# Stepwise edits to a minibinder against an HTH LytTR-type domain

The target was a bacterial HTH LytTR-type domain-containing protein.

Target sequence: MEYIESISDPRIFFRINRQMLINRNAVITIQPYFNRKVILELKVNSEEKAIVSRLKVSLFKEWLERK

Starting binder sequence: GEEEEEEEEDLLSIEEFLRSPRGLKAFAKNVPYIMGGVSSKESERATLRLMDFFAKQAVKNGFAKKEAKKVIKKVKKYSPKMAKEVKKFFKKYA

Folding the sequences together gives this model.
Amino acid sequence: MEYIESISDPRIFFRINRQMLINRNAVITIQPYFNRKVILELKVNSEEKAIVSRLKVSLFKEWLERK
Amino acid sequence: GEEEEEEEEDLLSIEEFLRSPRGLKAFAKNVPYIMGGVSSKESERATLRLMDFFAKQAVKNGFAKKEAKKVIKKVKKYSPKMAKEVKKFFKKYA
């Protein structure tokens, strides 16, 4: 348990979909997106749209507020 | 359905994600999104721990030296200091 927590610090990292893992401080804006998803603007250019998957949206919003 | 299967994959932990070839390939592309948020000693240490685990899984899964160099180059763009550490991680597991 402790080892897993130390390698993927939940205060800092979040996997927004199956393709994208992000650092909390890389997020600039959060906007609604189709099908109850959310789209993010990131500090660094992304070749893919930074879309938070439907099942992760509630967790993502809570995660941002926990800071 | 197919969407449900993709959404279940979205629920995988970061550690489970990095144990798969797909996750390792995706992580290598995600380095800028991870490095772009490093702003403190705490975030630096957490990022290095994550990179250490990534390097271990990448070598176990046959990541080519060329691909490891691409990851190190991306890290170097943000922090030459951290890039040296990540290079050490890859050497450790090679």

All structures and binding effects described here came from prediction, and none was measured.

## Step 1. F53Y

F53, in the binder's fourth helix, rested against target I7. With F53Y, the modelled complex seemed just as tightly bound, and the starting design remained the incumbent. Tyrosine kept the I7 contact, and binder F17 additionally met target R18. The aromatic ring probably did the same job with or without a hydroxyl.

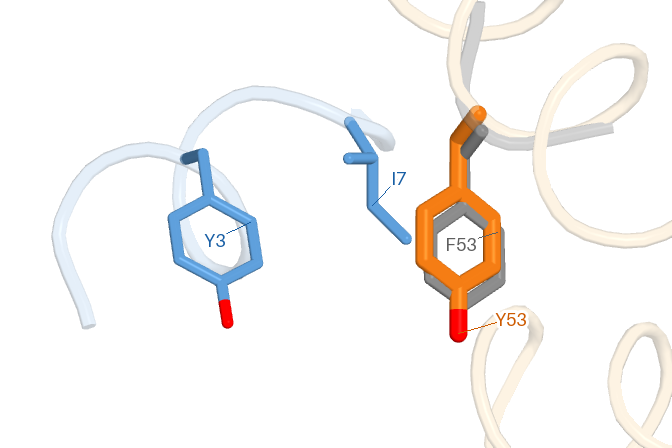
F53Y beside target Y3 and I7, with the old side chain gray, the new one orange and target residues blue. These views use one predicted model apiece and draw its polar contacts as dashes; a bond that most other predictions lack is treated as absent in the text.

## Step 2. E6Y

E6, in the binder's first helix, lay against target R18 and formed a salt bridge with it. The predicted consequence of E6Y was preserved binding, and the incumbent stood. Tyrosine still touched R18 without the charge pairing, while binder Y33 lost its contact with target I22 and its backbone hydrogen bond with target N23. The salt bridge appeared dispensable.

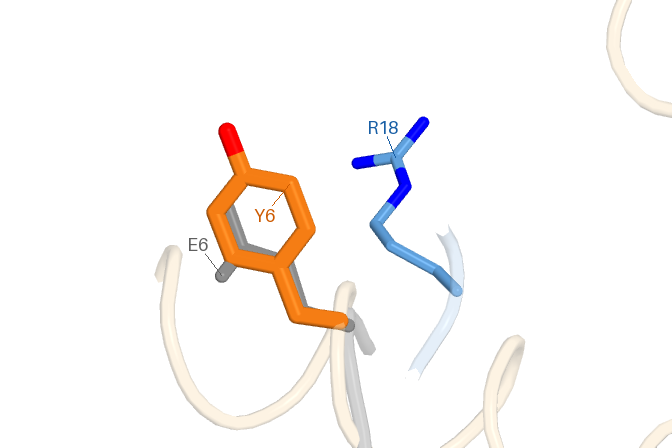
E6Y next to target R18.

## Step 3. L11I

Binder L11, also in the first helix, only grazed target R15 and K56. In mutant L11I, computed target binding was preserved, so the edit was not kept. Isoleucine brushed R15 alone. With so little contact, moving the branch point of the side chain probably mattered little.

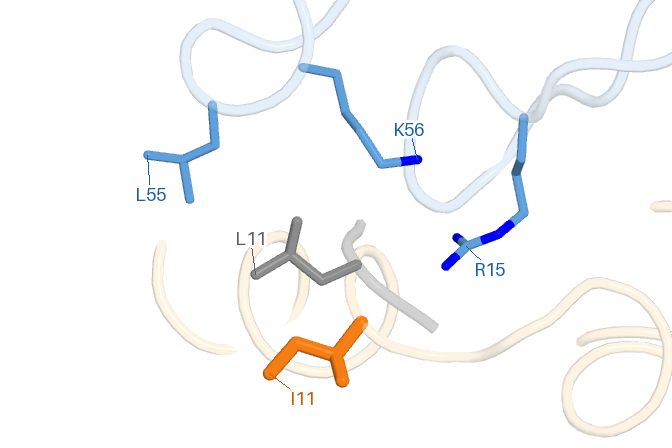
L11I with target R15, L55 and K56.

## Step 4. E6L

Binder E6, the salt-bridge partner of target R18, was next changed to leucine. With E6L, the predicted complex seemed no tighter or looser, and the incumbent stayed. Leucine leaned on R18, as tyrosine had. Arginine has an aliphatic stem beneath its charged tip, which may explain why uncharged neighbors served as well as glutamate.

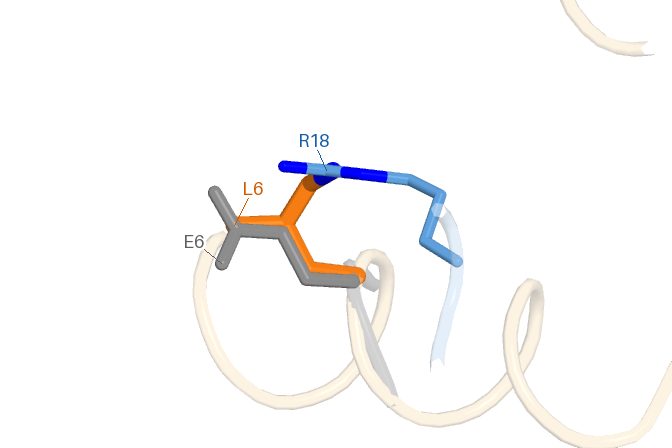
E6L alongside target R18.

## Step 5. Y33H

Y33, in the binder's third helix, contacted target M20, I22, L42, V44 and S46. It also hydrogen-bonded to S46 and, backbone to backbone, to target N23. The modelled consequence of Y33H was preserved binding, leaving the incumbent in place.

Histidine retained M20, L42 and both interactions with S46. It lost the I22 contact and N23 bond, and now met V44 through a hydrogen bond to that residue's backbone. Nearby, binder G37 gained a bond to target N23, while binder S39 lost one to target N25. These exchanges may have roughly cancelled.

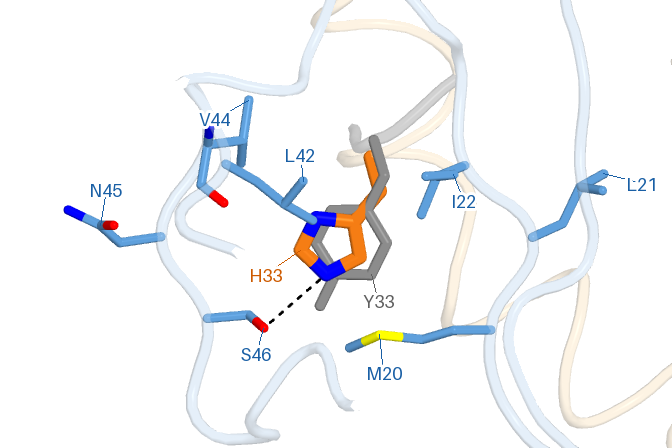
Y33H among target M20, I22, L42, V44 and S46.

## Step 6. E6D/E7L

In the binder's first helix, E6 paired with target R18 and E7 lay against target L55. Mutant E6D/E7L showed preserved target binding in the prediction, and neither edit was carried forward. The shorter D6 touched R18 without a salt bridge, and L7 kept the L55 contact. Leucine would seem a natural partner for L55, but any individual effect could not be separated from that of E6D.

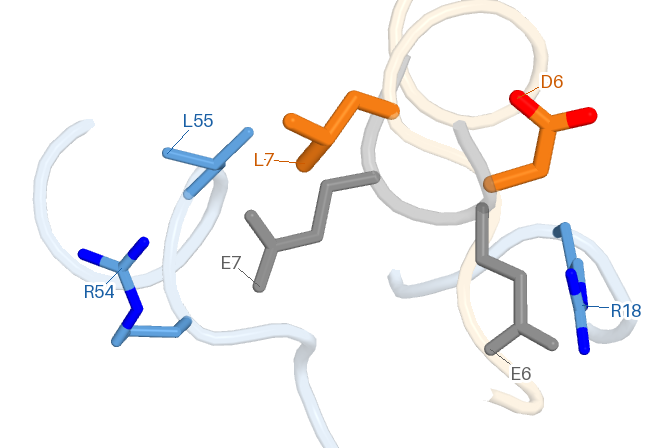
E6D/E7L near target R18, R54 and L55.

## Step 7. E15W

E15, in the binder's second helix, touched target I7. With E15W, the complex was predicted to be about as tightly bound, and the incumbent held. Tryptophan reached target I4 instead. Binder N30 gained contact and a hydrogen bond with target L21, but binder F27 left L21, and the backbones of binder D10 and L12 lost their bonds to target R15. The large ring appeared to redistribute contacts without net benefit.

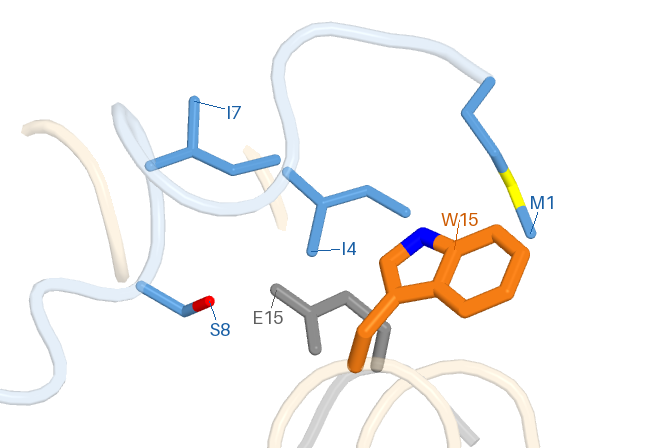
E15W with target M1, I4, I7 and S8.

## Step 8. V38I

V38, in the binder loop after the third helix, made only glancing contact with target N23. The computed consequence of V38I was unchanged binding, and valine was retained. Isoleucine remained just as peripheral, suggesting that its extra carbon found little to cover. Elsewhere, binder R49 formed a salt bridge with target E5.

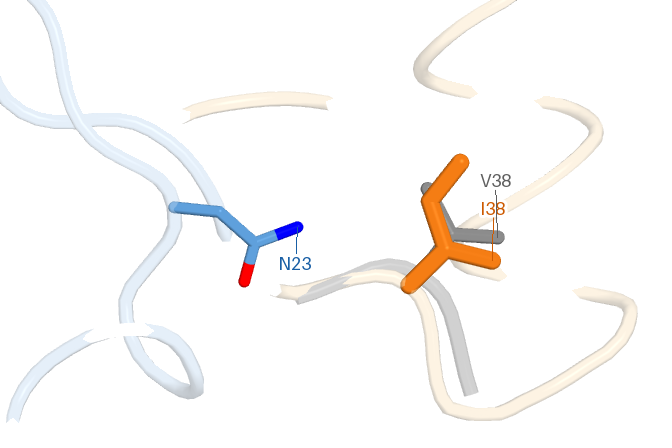
V38I beside target N23.

## Step 9. Y33N

Binder Y33, spread across target M20, I22, L42, V44 and S46, was replaced by the much smaller asparagine. In mutant Y33N, predicted target binding was preserved, and the incumbent was unchanged.

Asparagine kept only the L42 contact and the backbone bond with target N23, and binder S39 lost its bond to target N25. New contacts joined binder K29, I34 and A46 to target E48, I22 and F13, respectively. Either these compensated, or the tyrosine contributed less than its broad footprint implied.

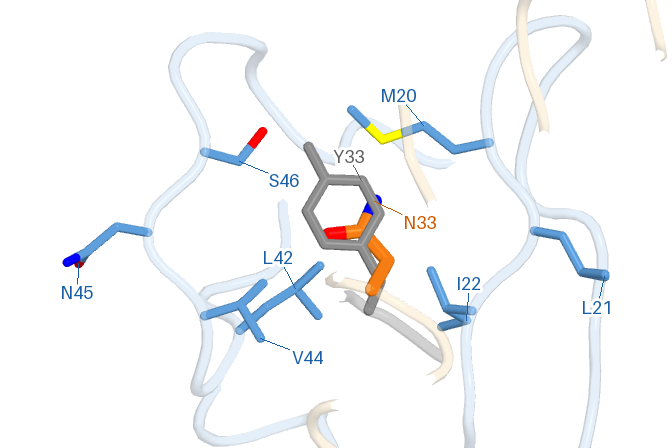
Y33N facing target M20, I22, L42, V44 and S46.

## Step 10. F17W

F17, in the binder's second helix, lay against target R15. With F17W, the modelled complex seemed more tightly bound, and this design became the incumbent.

Tryptophan kept R15, extended to target L21 and hydrogen-bonded to the backbone of target R18. Binder N30 also gained a bond to the L21 backbone, although binder Y33 lost its links to target I22 and N23. Indole offers a wider nonpolar face than a phenyl ring and carries an NH donor. That combination probably suited a site where a leucine side chain lay close to accessible backbone.

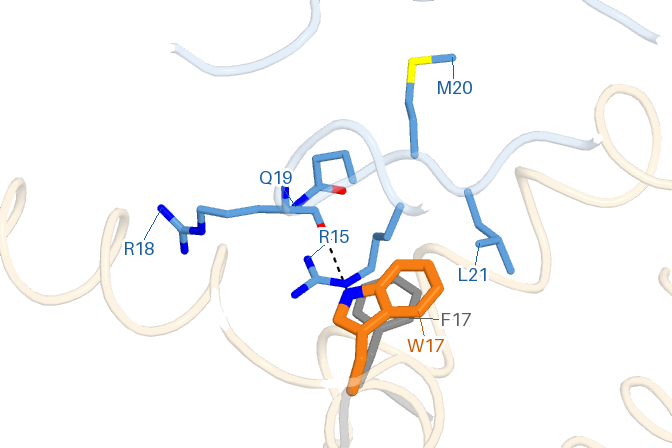
F17W with target R15, R18, Q19, M20 and L21.

## Step 11. A26Y/N30S

Both positions lay in the binder's third helix. A26 touched target Q19, while N30 contacted target M20 and hydrogen-bonded to the backbones of Q19 and L21. The predicted consequence of A26Y/N30S was strengthened binding, and both edits joined F17W in the incumbent.

Y26 stayed against Q19. Serine kept both backbone bonds but rested on L21 instead of M20, and binder Y33 recovered its links to target I22 and N23. A shorter polar side chain may have let the helix seat better, though this step alone could not assign the gain to either edit.

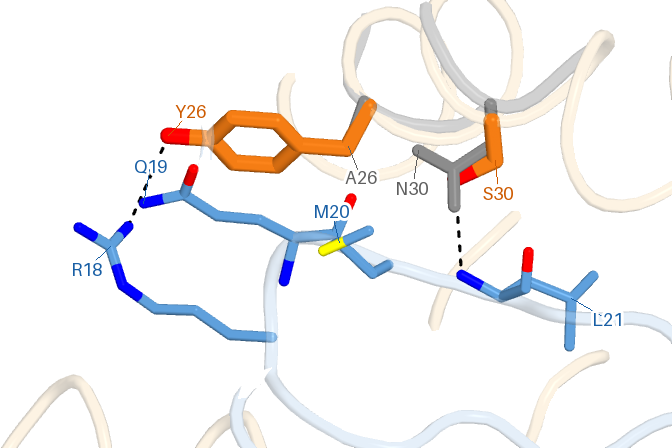
A26Y/N30S along target R18, Q19, M20 and L21.

## Step 12. A46M/F53L

In the binder's fourth helix, A46 now touched target F13, and F53 contacted target I7. In mutant A46M/F53L, computed target binding was diminished, and both edits were discarded.

Methionine met target D9 and I12 in place of F13, while leucine hardly reached I7. Binder L50 shifted from target I7 to L21, and binder I14 and Y78 lost target S8 and V44, respectively. Thinner cover over I7 or added bulk at position 46 could each have been responsible.

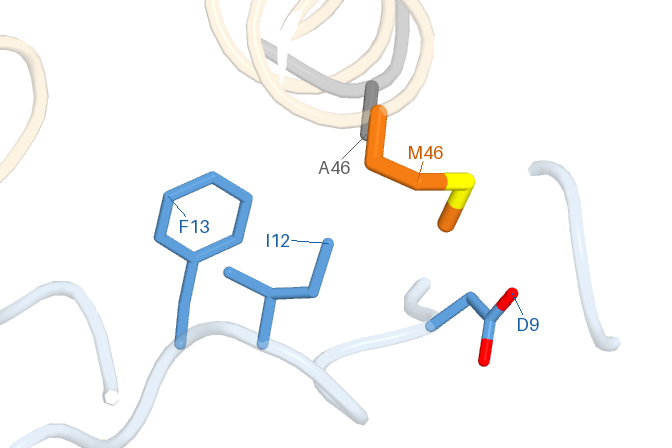
A46M near target D9, I12 and F13.

## Step 13. G37Q/F53W

G37, late in the binder's third helix, hydrogen-bonded through its backbone to target N25, and binder F53 lay against target I7. With G37Q/F53W, the predicted complex seemed more loosely bound, so the incumbent was retained.

Glutamine touched target N23, N25, A26 and K43, but the backbone bond disappeared. Tryptophan kept I7, yet binder L50 and Y78 again lost target I7 and V44, respectively. A side chain at position 37 may have obstructed a close backbone approach, or the larger ring may have disturbed its neighbors. Neither edit was tested alone.

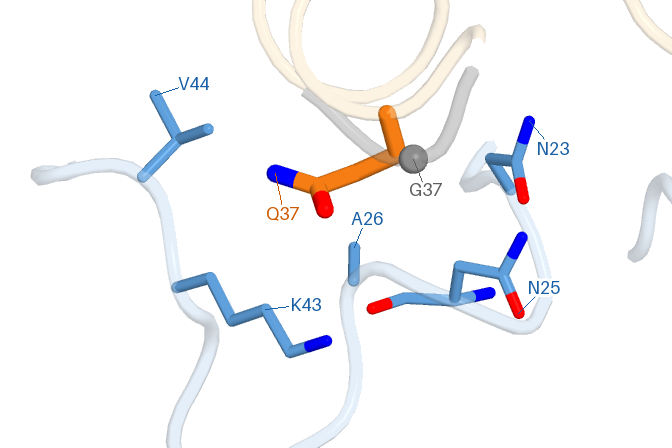
G37Q among target N23, N25, A26, K43 and V44.

## Step 14. Y26A

Binder Y26, which lay against target Q19, was returned to alanine while S30 stayed. The modelled consequence of Y26A was preserved binding, and the incumbent kept its tyrosine. Alanine still touched Q19, although binder W17 no longer did. Since the ring could be removed at no evident cost, N30S was the likelier source of the gain in step 11.

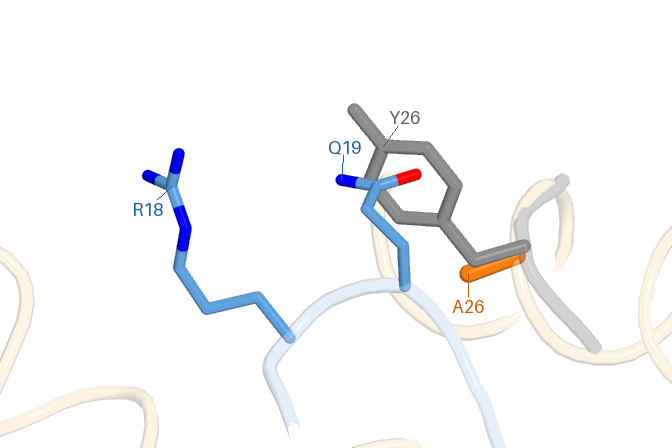
Y26A beside target R18 and Q19.

## Step 15. V71M

V71, in the binder's fifth helix, had no persistent contact with the target. Mutant V71M was predicted to preserve target binding and was not adopted. Methionine likewise stayed clear of the interface, which probably explained the outcome. Contacts of binder E6 with target R18 and binder W17 with target Q19 loosened without apparent effect.

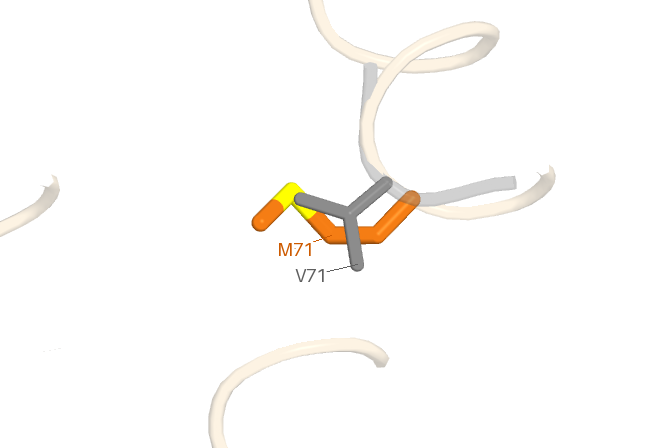
V71M, with no target residue near enough to be drawn.

## Step 16. Y33L

In the incumbent, binder Y33 again covered target M20, I22, L42, V44 and S46, with hydrogen bonds to S46 and the N23 backbone. With Y33L, the computed complex seemed just as tightly bound, and tyrosine stayed.

Leucine kept M20, I22, L42 and the backbone bond but gave up V44 and S46, while binder R49 gained contact with target I7. Together with the histidine and asparagine variants, this suggested that the site required neither a ring nor a strongly hydrophobic residue.

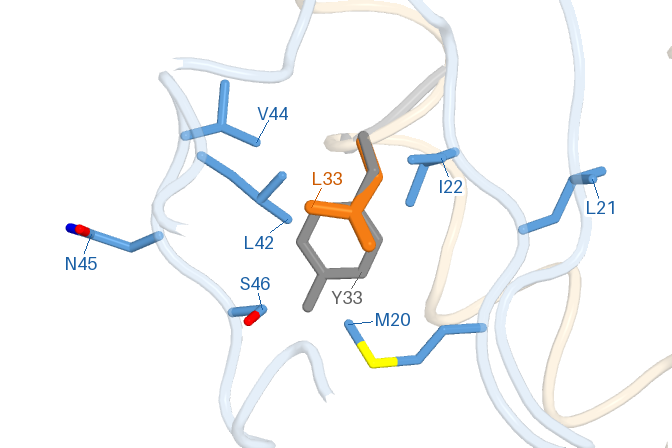
Y33L with target M20, I22, L42, V44 and S46.

## Step 17. R49K

R49, in the binder's fourth helix, only skimmed target I7 and D9. The predicted consequence of R49K was preserved binding, and the incumbent stood. Lysine formed a salt bridge with target E5 and a hydrogen bond to the backbone of target S6. Such bonds to a loop may compete with water and restrict a flexible side chain, leaving little net gain.

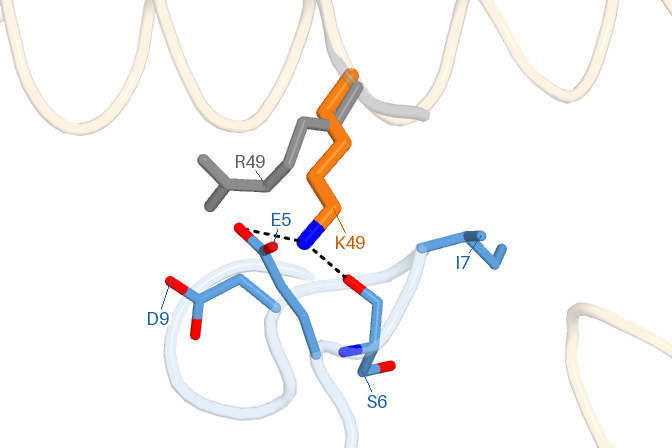
R49K near target E5, S6, I7 and D9.

## Step 18. G36S

G36, in the binder's third helix, lay at the margin of target K43 and V44. In mutant G36S, modelled target binding was enhanced, and the edit entered the incumbent. Serine only lightly touched K43, V44 and now target A26, so the contacts did not explain the gain. Replacing glycine may have steadied this part of the helix.

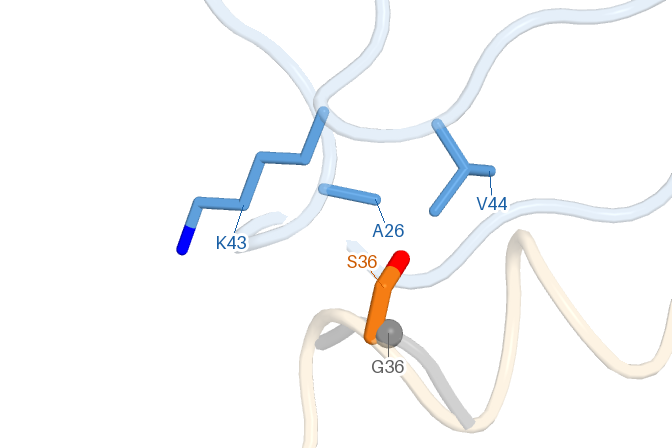
G36S beside target A26, K43 and V44.

## Step 19. L11S

Binder L11, in the first helix, by now rested against target L55. With L11S, the predicted complex seemed as tightly bound as before, and leucine was kept. Serine left L55 and merely brushed target R15. Binder L50 gained target S8, while binder W17 lost its nonpolar contact with target R18. As with L11I, the side chain here appeared to matter little.

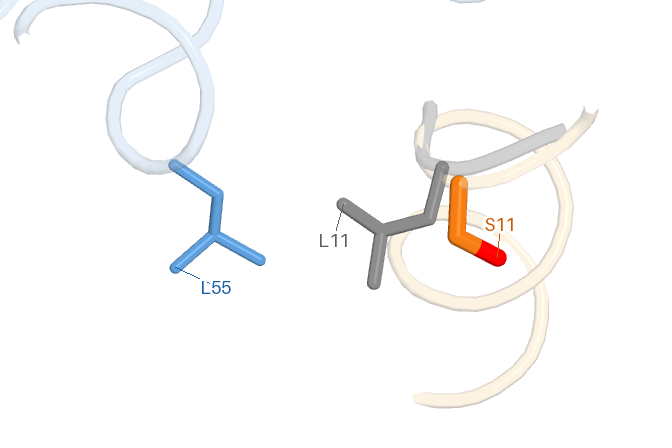
L11S near target L55.

## The best design and the target's preferences

The best design carried F17W/A26Y/N30S/G36S. It was predicted to bind far better than the starting design, with a confidently modelled interface.

Final binder sequence: GEEEEEEEEDLLSIEEWLRSPRGLKYFAKSVPYIMSGVSSKESERATLRLMDFFAKQAVKNGFAKKEAKKVIKKVKKYSPKMAKEVKKFFKKYA

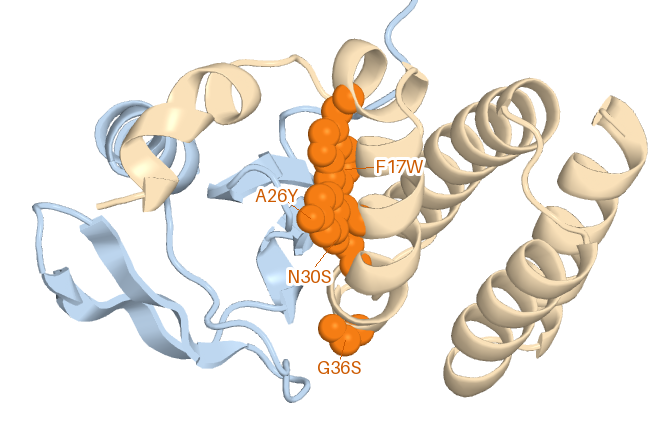
The whole final complex, with the target pale blue, the binder pale orange and side chains differing from the start as orange spheres.

The predictions favored a binder fitted closely to the target stretch from R15 to N25. Position 17 did better with tryptophan, which covered target R15 and L21 while bonding to the R18 backbone. Position 30 appeared to prefer a small polar residue able to bond to the L21 backbone, and position 36 preferred serine to glycine for reasons that remained unclear.

Other anchors were present from the start, though their side chains were not varied. Binder D10 hydrogen-bonded to target R18 and S53, and the backbones of binder E9, D10 and L12 bonded to target R15. Hydrophobic binder I14, F27 and I34 surrounded target L21, and binder L50 lay against target F13.

The models also supported keeping alanine at binder position 46, glycine at 37 for backbone bonding to target N23 and N25, and phenylalanine or tyrosine at 53 over target I7. They argued against enlarging 37 or 46 while resizing 53, although those edits were only tested in pairs. Positions 6, 11, 26 and 33 tolerated quite different side chains, and neither removing the salt bridge to target R18 nor adding one to target E5 appreciably changed predicted binding.